# A nanobody against ribosomal protein uL24, swap by swap

The target is uL24, a protein of the large subunit of the bacterial ribosome. The nanobody's site on it consists mostly of strands and loops, where charged side chains lie among hydrophobic ones.

Target sequence: MARIKKNDQVKIISGKDKGKTGKILRVLADQDRVVVEKLNLVKKHLKPTQQNPQGGIIEKEMGIHISNVMLLDPKSGEITRVGYREGKKGKKERYAKKSGERISA

Starting nanobody: ELQLVESGGGLVQAGGSLTVSCAASGFTFDYGTMHWSRQAPGKERELVATIFSDGSTRYADTVKGRFTISRDNAKNTLYLQMNSLKPEDTAMYYCARIEYGESFTIYWGQGTQVTVSG

Structure prediction before any mutation:
Amino acid sequence: MARIKKNDQVKIISGKDKGKTGKILRVLADQDRVVVEKLNLVKKHLKPTQQNPQGGIIEKEMGIHISNVMLLDPKSGEITRVGYREGKKGKKERYAKKSGERISA
Amino acid sequence: ELQLVESGGGLVQAGGSLTVSCAASGFTFDYGTMHWSRQAPGKERELVATIFSDGSTRYADTVKGRFTISRDNAKNTLYLQMNSLKPEDTAMYYCARIEYGESFTIYWGQGTQVTVSG
């Protein structure tokens, strides 16, 4: 069972964005990275097209290595380690170890 | 099938106000990040404003204090309220959404023209 999933609330614990929080927009499993909303923003040049031959600039989030990220406890909002237990219909579920609250994204 | 349709553009006098809208369809409006960009003739498209899922916002320096991005998730509609308009604000205004599937994709609307005279 994956520790981190899309829509999880996380905190950055090291590196450029240390101390900031955000929602997981995507998990890049093949790179051990996650895309976190508002964090690690970079400017990208738009590729010229027939409809827009001049191109332009946008901002987007780039991936952050999962070793720099911890989940937030859904009850307290503090960082938590993740536990696993039997949940509904016999399927495993994630829970915040400090509070015991189920982590559902 | 994701579609973005801008509306509300028009002609306005310098110093005036105008609100443009972007109706979204083909997806659940899920508090995801949305953008307004604009493009004047012969110029590159530039980012104007961003609204994030938590409601926080960012603005280009050229529009700070004059423009306000907002959205109504129940109506799947994004707004840009433009005050103290200047002739240099004349442009086609586009809403955009980035989707993070297998790779990222930018979805653009067709745009709505804003023309500021005077």

All structures and binding changes here are computational predictions, unconfirmed by measurement. Residues are numbered sequentially along each chain, without an antibody numbering scheme.

The nanobody meets uL24 with its framework and its three binding loops, CDR1, CDR2 and CDR3. Each step swaps one or two nanobody residues in the parent sequence, meaning the best design so far, and is judged against that parent.

## CDR2 beside target Glu37 and Lys38

The first step, p.Phe52Gln + p.Ser53Tyr, is expected to hurt greatly. In the parent sequence, Phe52 rests against target Glu37 and Lys38, while Ser53 hydrogen-bonds to that glutamate through both backbone and side chain. The variant cannot be placed reliably on the target. Lost aromatic packing or crowding at position 53 could be responsible, but the paired swaps cannot be judged separately.

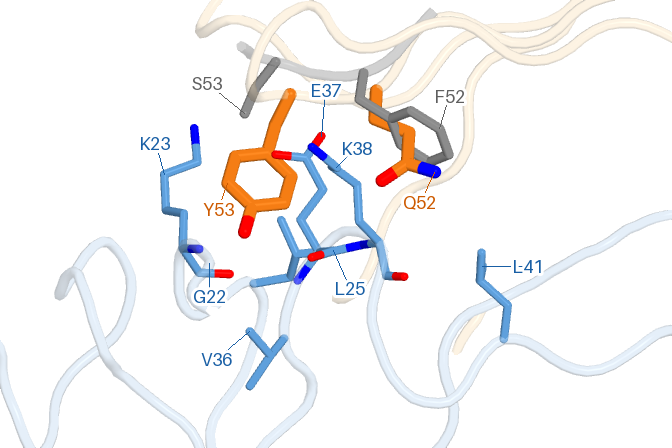
Close-up of p.Phe52Gln + p.Ser53Tyr overlaid on the parent's pose, with old side chains gray, new ones orange and target residues, including Glu37 and Lys38, blue. Throughout, dashed lines are the polar contacts of just the one model drawn; some don't hold up in repeat predictions, and the text doesn't count them.

## CDR3 between target Arg26 and Lys60

With p.Glu102Tyr, computed binding goes down. Glu102 only grazes target Arg26, and the tyrosine variant has no dependable placement, so the contacts explain little. A longer-range attraction between the opposite charges may be lost.

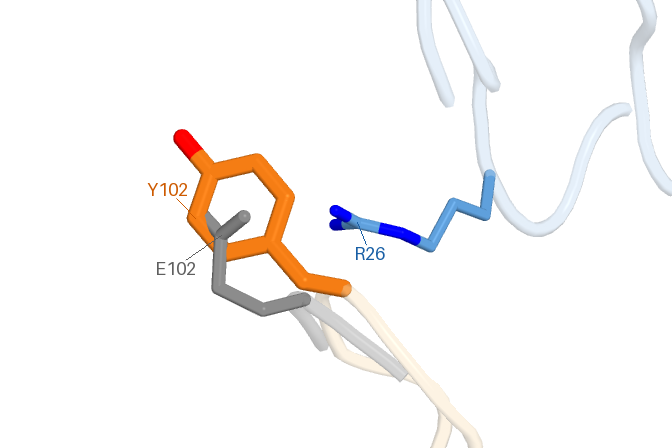
The p.Glu102Tyr swap beside target Arg26.

Next door, p.Gly101Asp makes the modelled interface deteriorate sharply. The backbone of Gly101 hydrogen-bonds to target Arg26, whereas the variant's position is uncertain. Aspartate might seem a natural partner for arginine, but the loop probably depends on glycine's small size or backbone freedom.

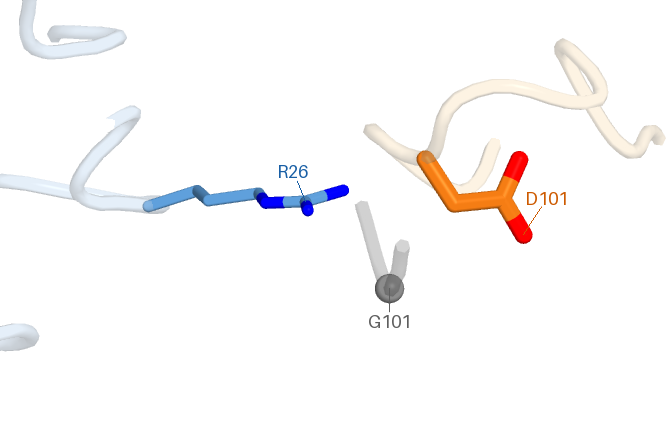
Target Arg26 with p.Gly101Asp, overlaid on the parent's pose.

The p.Tyr100His variant is predicted to bind far more weakly. Tyr100 nestles among target Leu25, Arg26, Val35 and Lys60, and hydrogen-bonds to the backbone and side chain of target Glu61. No trustworthy arrangement emerges with histidine, which is probably too short and polar to fill this space and reach the same partners.

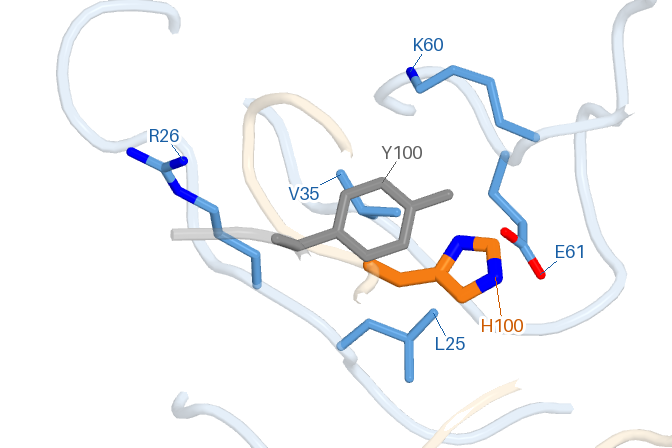
An overlay of p.Tyr100His on the parent's pose, among target Leu25, Arg26, Val35, Lys60 and Glu61.

With p.Phe104Tyr, computed binding goes up. Both rings lie against target Lys60, so the contacts do not account for the gain. One possibility is that the hydroxyl suits the polar surroundings while the ring still covers the lysine's hydrocarbon stem. Tyr104 joins the parent sequence.

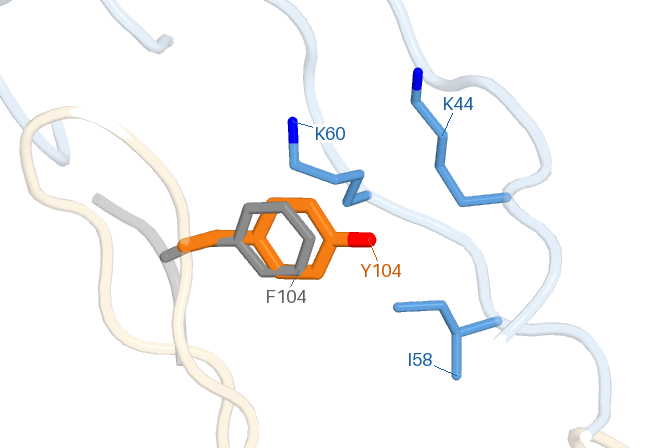
The p.Phe104Tyr swap near target Lys44, Ile58 and Lys60.

## CDR2 and CDR3 across the target's strands

In CDR2, p.Arg58Leu is expected to hurt badly. Arg58 leans on target Leu41 and forms a salt bridge with target Glu59. The variant finds no convincing placement. Leucine could in principle offer hydrophobic contact, but it lacks arginine's charge and reach, which likely explains the loss.

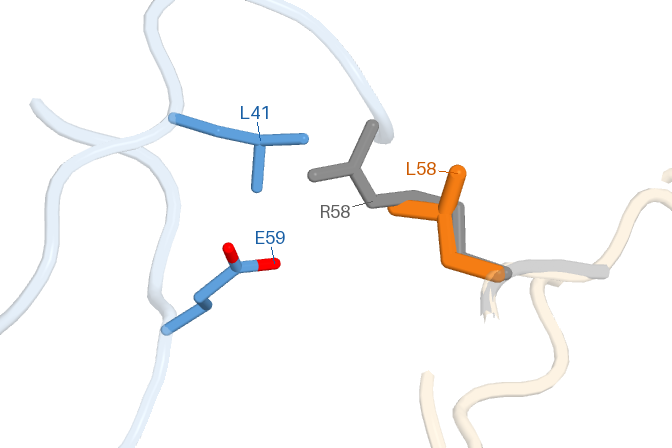
Target Leu41 and Glu59 with p.Arg58Leu, overlaid on the parent's pose.

Also in CDR2, p.Ser53Lys sends computed binding steeply down. Serine hydrogen-bonds to target Glu37, while the lysine's contacts cannot be assigned with confidence. A complementary charge apparently does not replace a short side chain that fits closely, a reading consistent with the earlier step containing Tyr53.

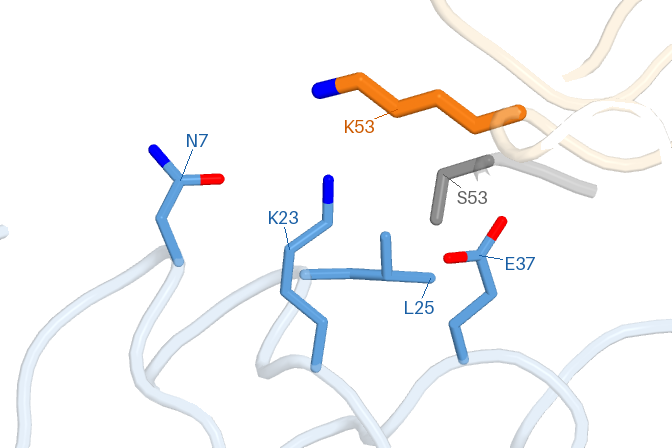
The p.Ser53Lys swap with target Asn7, Lys23, Leu25 and Glu37.

Under p.Tyr100Val + p.Tyr104Thr in CDR3, the modelled interface deteriorates severely. Both tyrosines touch target Lys60 in the parent sequence, and Tyr100 also bonds to target Glu61. The variant has no reliable binding geometry. Short, branched side chains presumably cannot span the same surface, although each swap's share of the damage is unknown.

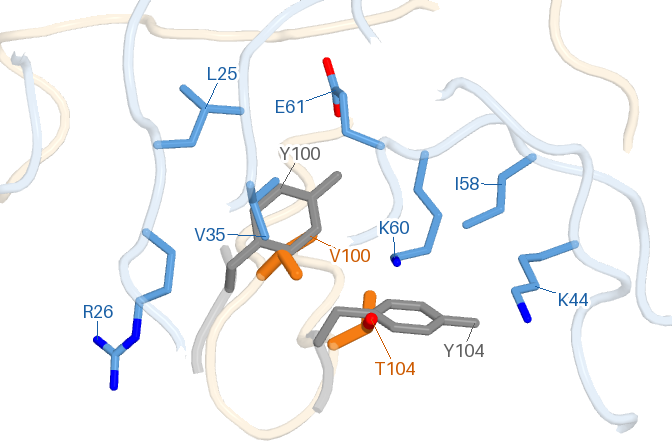
An overlay of p.Tyr100Val + p.Tyr104Thr on the parent's pose, near target Leu25, Arg26, Lys60 and Glu61.

## The loops facing target Lys23, Lys60 and Lys38

The step p.Tyr31Phe + p.Ser56Gly is expected to help. In CDR1, Tyr31 only brushes target Lys23, whereas Phe31 settles against target Lys6, Asn7, Lys23 and Leu25. In CDR2, Gly56 gives up serine's hydrogen bond to target Lys38 and makes no lasting contact. Elsewhere, the backbone of nanobody Tyr100 gains a hydrogen bond to target Arg26. The broader ring packing is a plausible cause, but neither swap is tested alone. Both are carried forward.

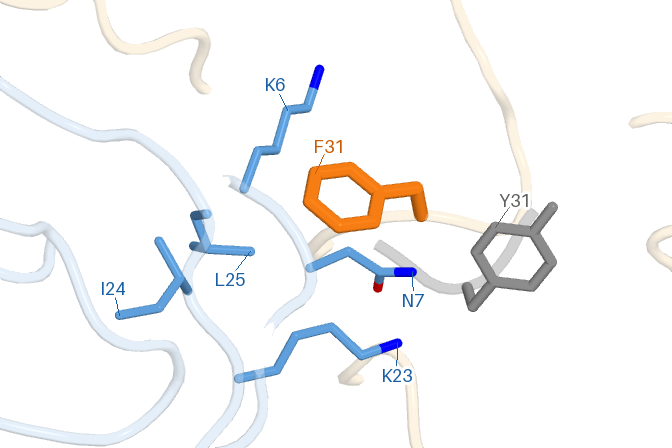
The p.Tyr31Phe swap among target Lys6, Asn7, Lys23 and Leu25.

Back in CDR3, p.Tyr104Trp leaves computed binding about the same. Tryptophan keeps tyrosine's contact with target Lys60 and also reaches target Lys44 and Ile58. Touching more of the target evidently need not improve a design, and the parent sequence keeps Tyr104.

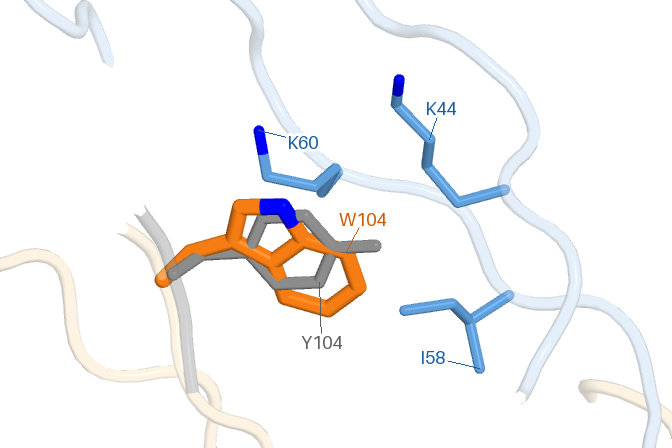
Target Lys44, Ile58 and Lys60 around p.Tyr104Trp.

With p.Asp54Tyr in CDR2, the nanobody is predicted to bind much more weakly. Asp54 forms a salt bridge with target Lys38, and the variant cannot be positioned with any certainty. Tyrosine both removes the charge and adds bulk, so either could be the cause.

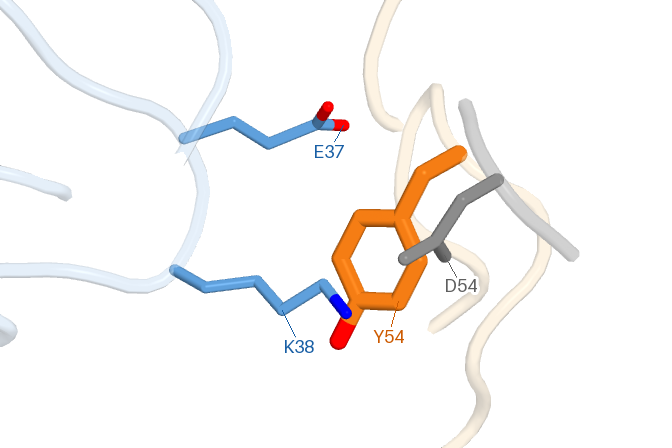
Target Glu37 and Lys38 with p.Asp54Tyr, overlaid on the parent's pose.

At the same position, p.Asp54Asn is also expected to hurt greatly. Asparagine is nearly aspartate's size but cannot form the salt bridge to target Lys38, and again no dependable complex emerges. Together, these two steps suggest that the negative charge is what matters.

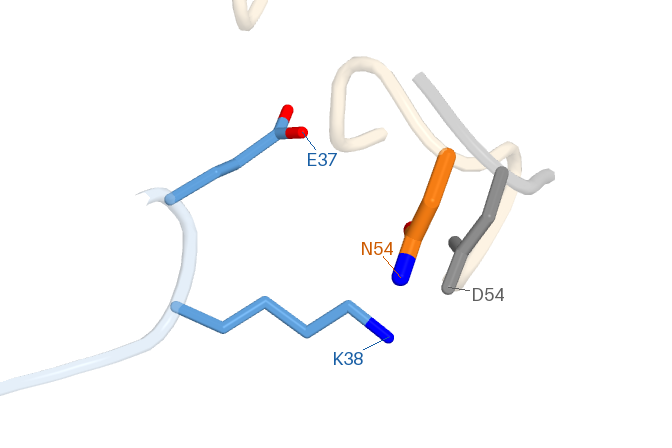
An overlay of p.Asp54Asn on the parent's pose, beside target Glu37 and Lys38.

## CDR1 and CDR2 around target Leu25 and Glu37

With p.Thr33Pro in CDR1, the modelled interface improves. Threonine's hydrogen bond to target Glu37 gives way to proline's packing against target Leu25 and Glu37. The nonpolar ring may suit the leucine, and it may also stiffen the loop in a useful shape, outweighing the lost bond. Pro33 enters the parent sequence.

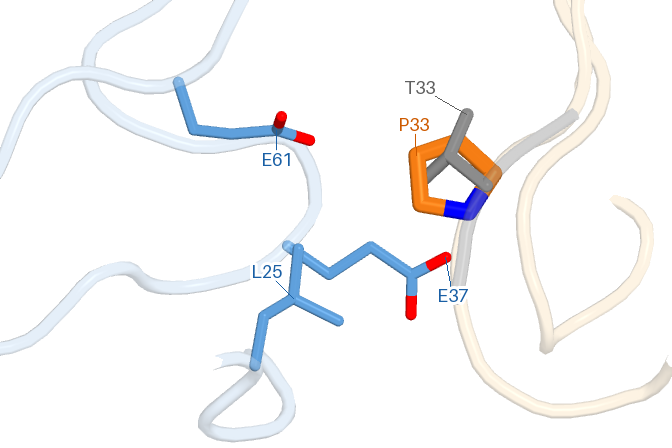
The p.Thr33Pro swap near target Leu25, Glu37 and Glu61.

After p.Gly32Asn, computed binding goes down sharply. Gly32 lightly touches target Leu25 and Glu37, while asparagine holds no steady contact. Nanobody Ser53 gains a hydrogen bond to target Lys23, but Phe31 loses its packing against target Lys6, Asn7 and Lys23. The added side chain seems to reshape CDR1 and dislodge its neighbour.

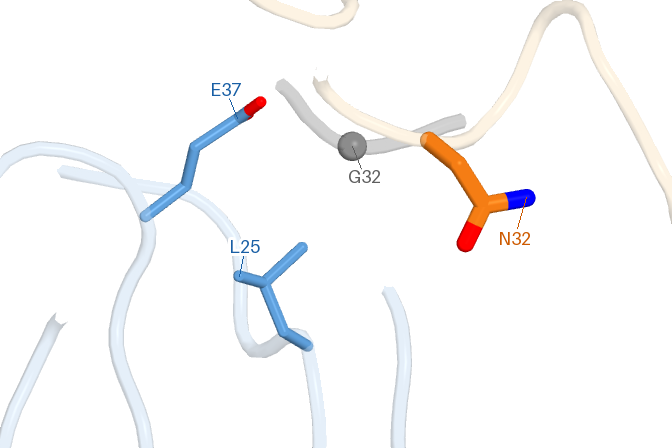
Target Leu25 and Glu37 beside p.Gly32Asn.

The p.Phe31Lys + p.Ser53Asn variant is predicted to bind far more weakly. Lys31 loses the ring's packing and brings a positive charge close to target Lys23. Asn53 keeps the backbone hydrogen bond to target Glu37 but lacks the side-chain one, and framework Glu44 loses contact with target Ile57. Repulsion and lost contacts may all contribute, so neither swap can be singled out.

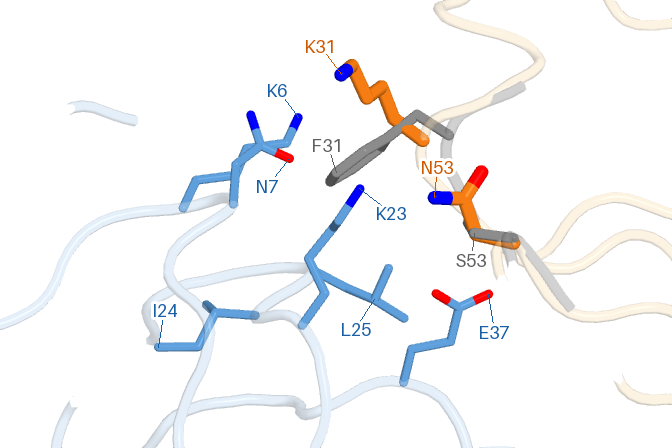
The p.Phe31Lys + p.Ser53Asn pair with target Lys6, Asn7, Lys23, Leu25 and Glu37.

With p.Phe31Ile + p.Arg58Glu, the modelled interface deteriorates greatly. The variant's placement is too uncertain to show new contacts. Isoleucine lacks the flat ring that lies against target Lys23 and its neighbours, and glutamate would put a like charge where Arg58 pairs with target Glu59. The earlier leucine swap at position 58 suggests that losing arginine could suffice, leaving isoleucine's effect unresolved.

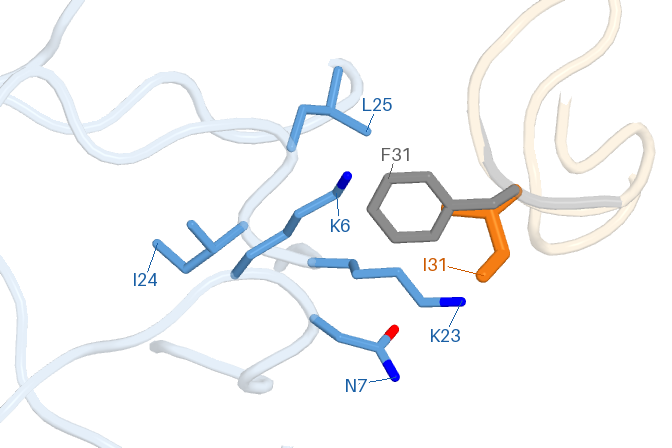
An overlay of p.Phe31Ile on the parent's pose, among target Lys6, Asn7, Lys23 and Leu25.

## The whole interface

The best design in the series carries p.Tyr31Phe + p.Thr33Pro + p.Ser56Gly + p.Phe104Tyr. It is predicted to bind far more tightly than the starting nanobody, and its interface is modelled with confidence.

Final nanobody: ELQLVESGGGLVQAGGSLTVSCAASGFTFDFGPMHWSRQAPGKERELVATIFSDGGTRYADTVKGRFTISRDNAKNTLYLQMNSLKPEDTAMYYCARIEYGESYTIYWGQGTQVTVSG

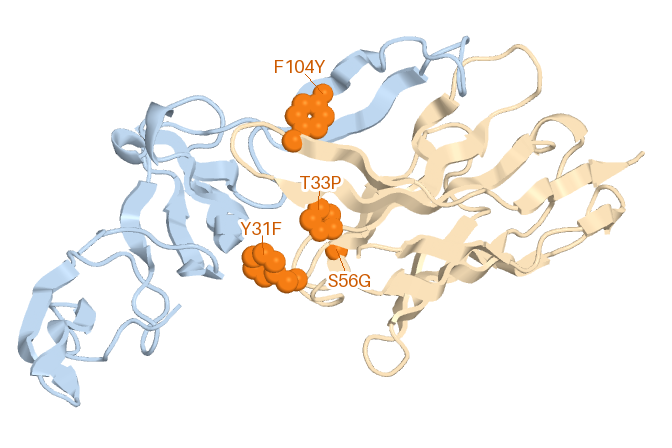
The whole final complex, with the target pale blue, the nanobody pale orange and side chains that differ from the start shown as orange spheres.

In CDR3, the predictions favor tyrosine at position 100, where it combines packing with hydrogen bonds to target Glu61, and tyrosine or tryptophan at 104 against target Lys60. In CDR2, they favor a small hydrogen-bonding serine at 53 for target Glu37, a negative aspartate at 54 for target Lys38 and a positive arginine at 58 for target Glu59. In CDR1, they favor proline at 33 against target Leu25. Phe31, Phe52 and Gly56 also belong to the preferred nanobody, though their evidence comes only from paired swaps.

The framework contacts are never varied. Nanobody Arg45 pairs its backbone with those of target Gly55 and Ile57, and nanobody Trp108 covers target Leu46 and Ile58.

The predictions argue against replacing the nanobody's glycines at 32 and 101, shrinking Tyr100, enlarging Ser53, trading Glu102 for tyrosine or removing either salt bridge. A positive charge at position 31 is probably best avoided too. Overall, they favor rings laid against the target's leucine and lysine side chains, with opposite charges placed only where the loop's shape accommodates them.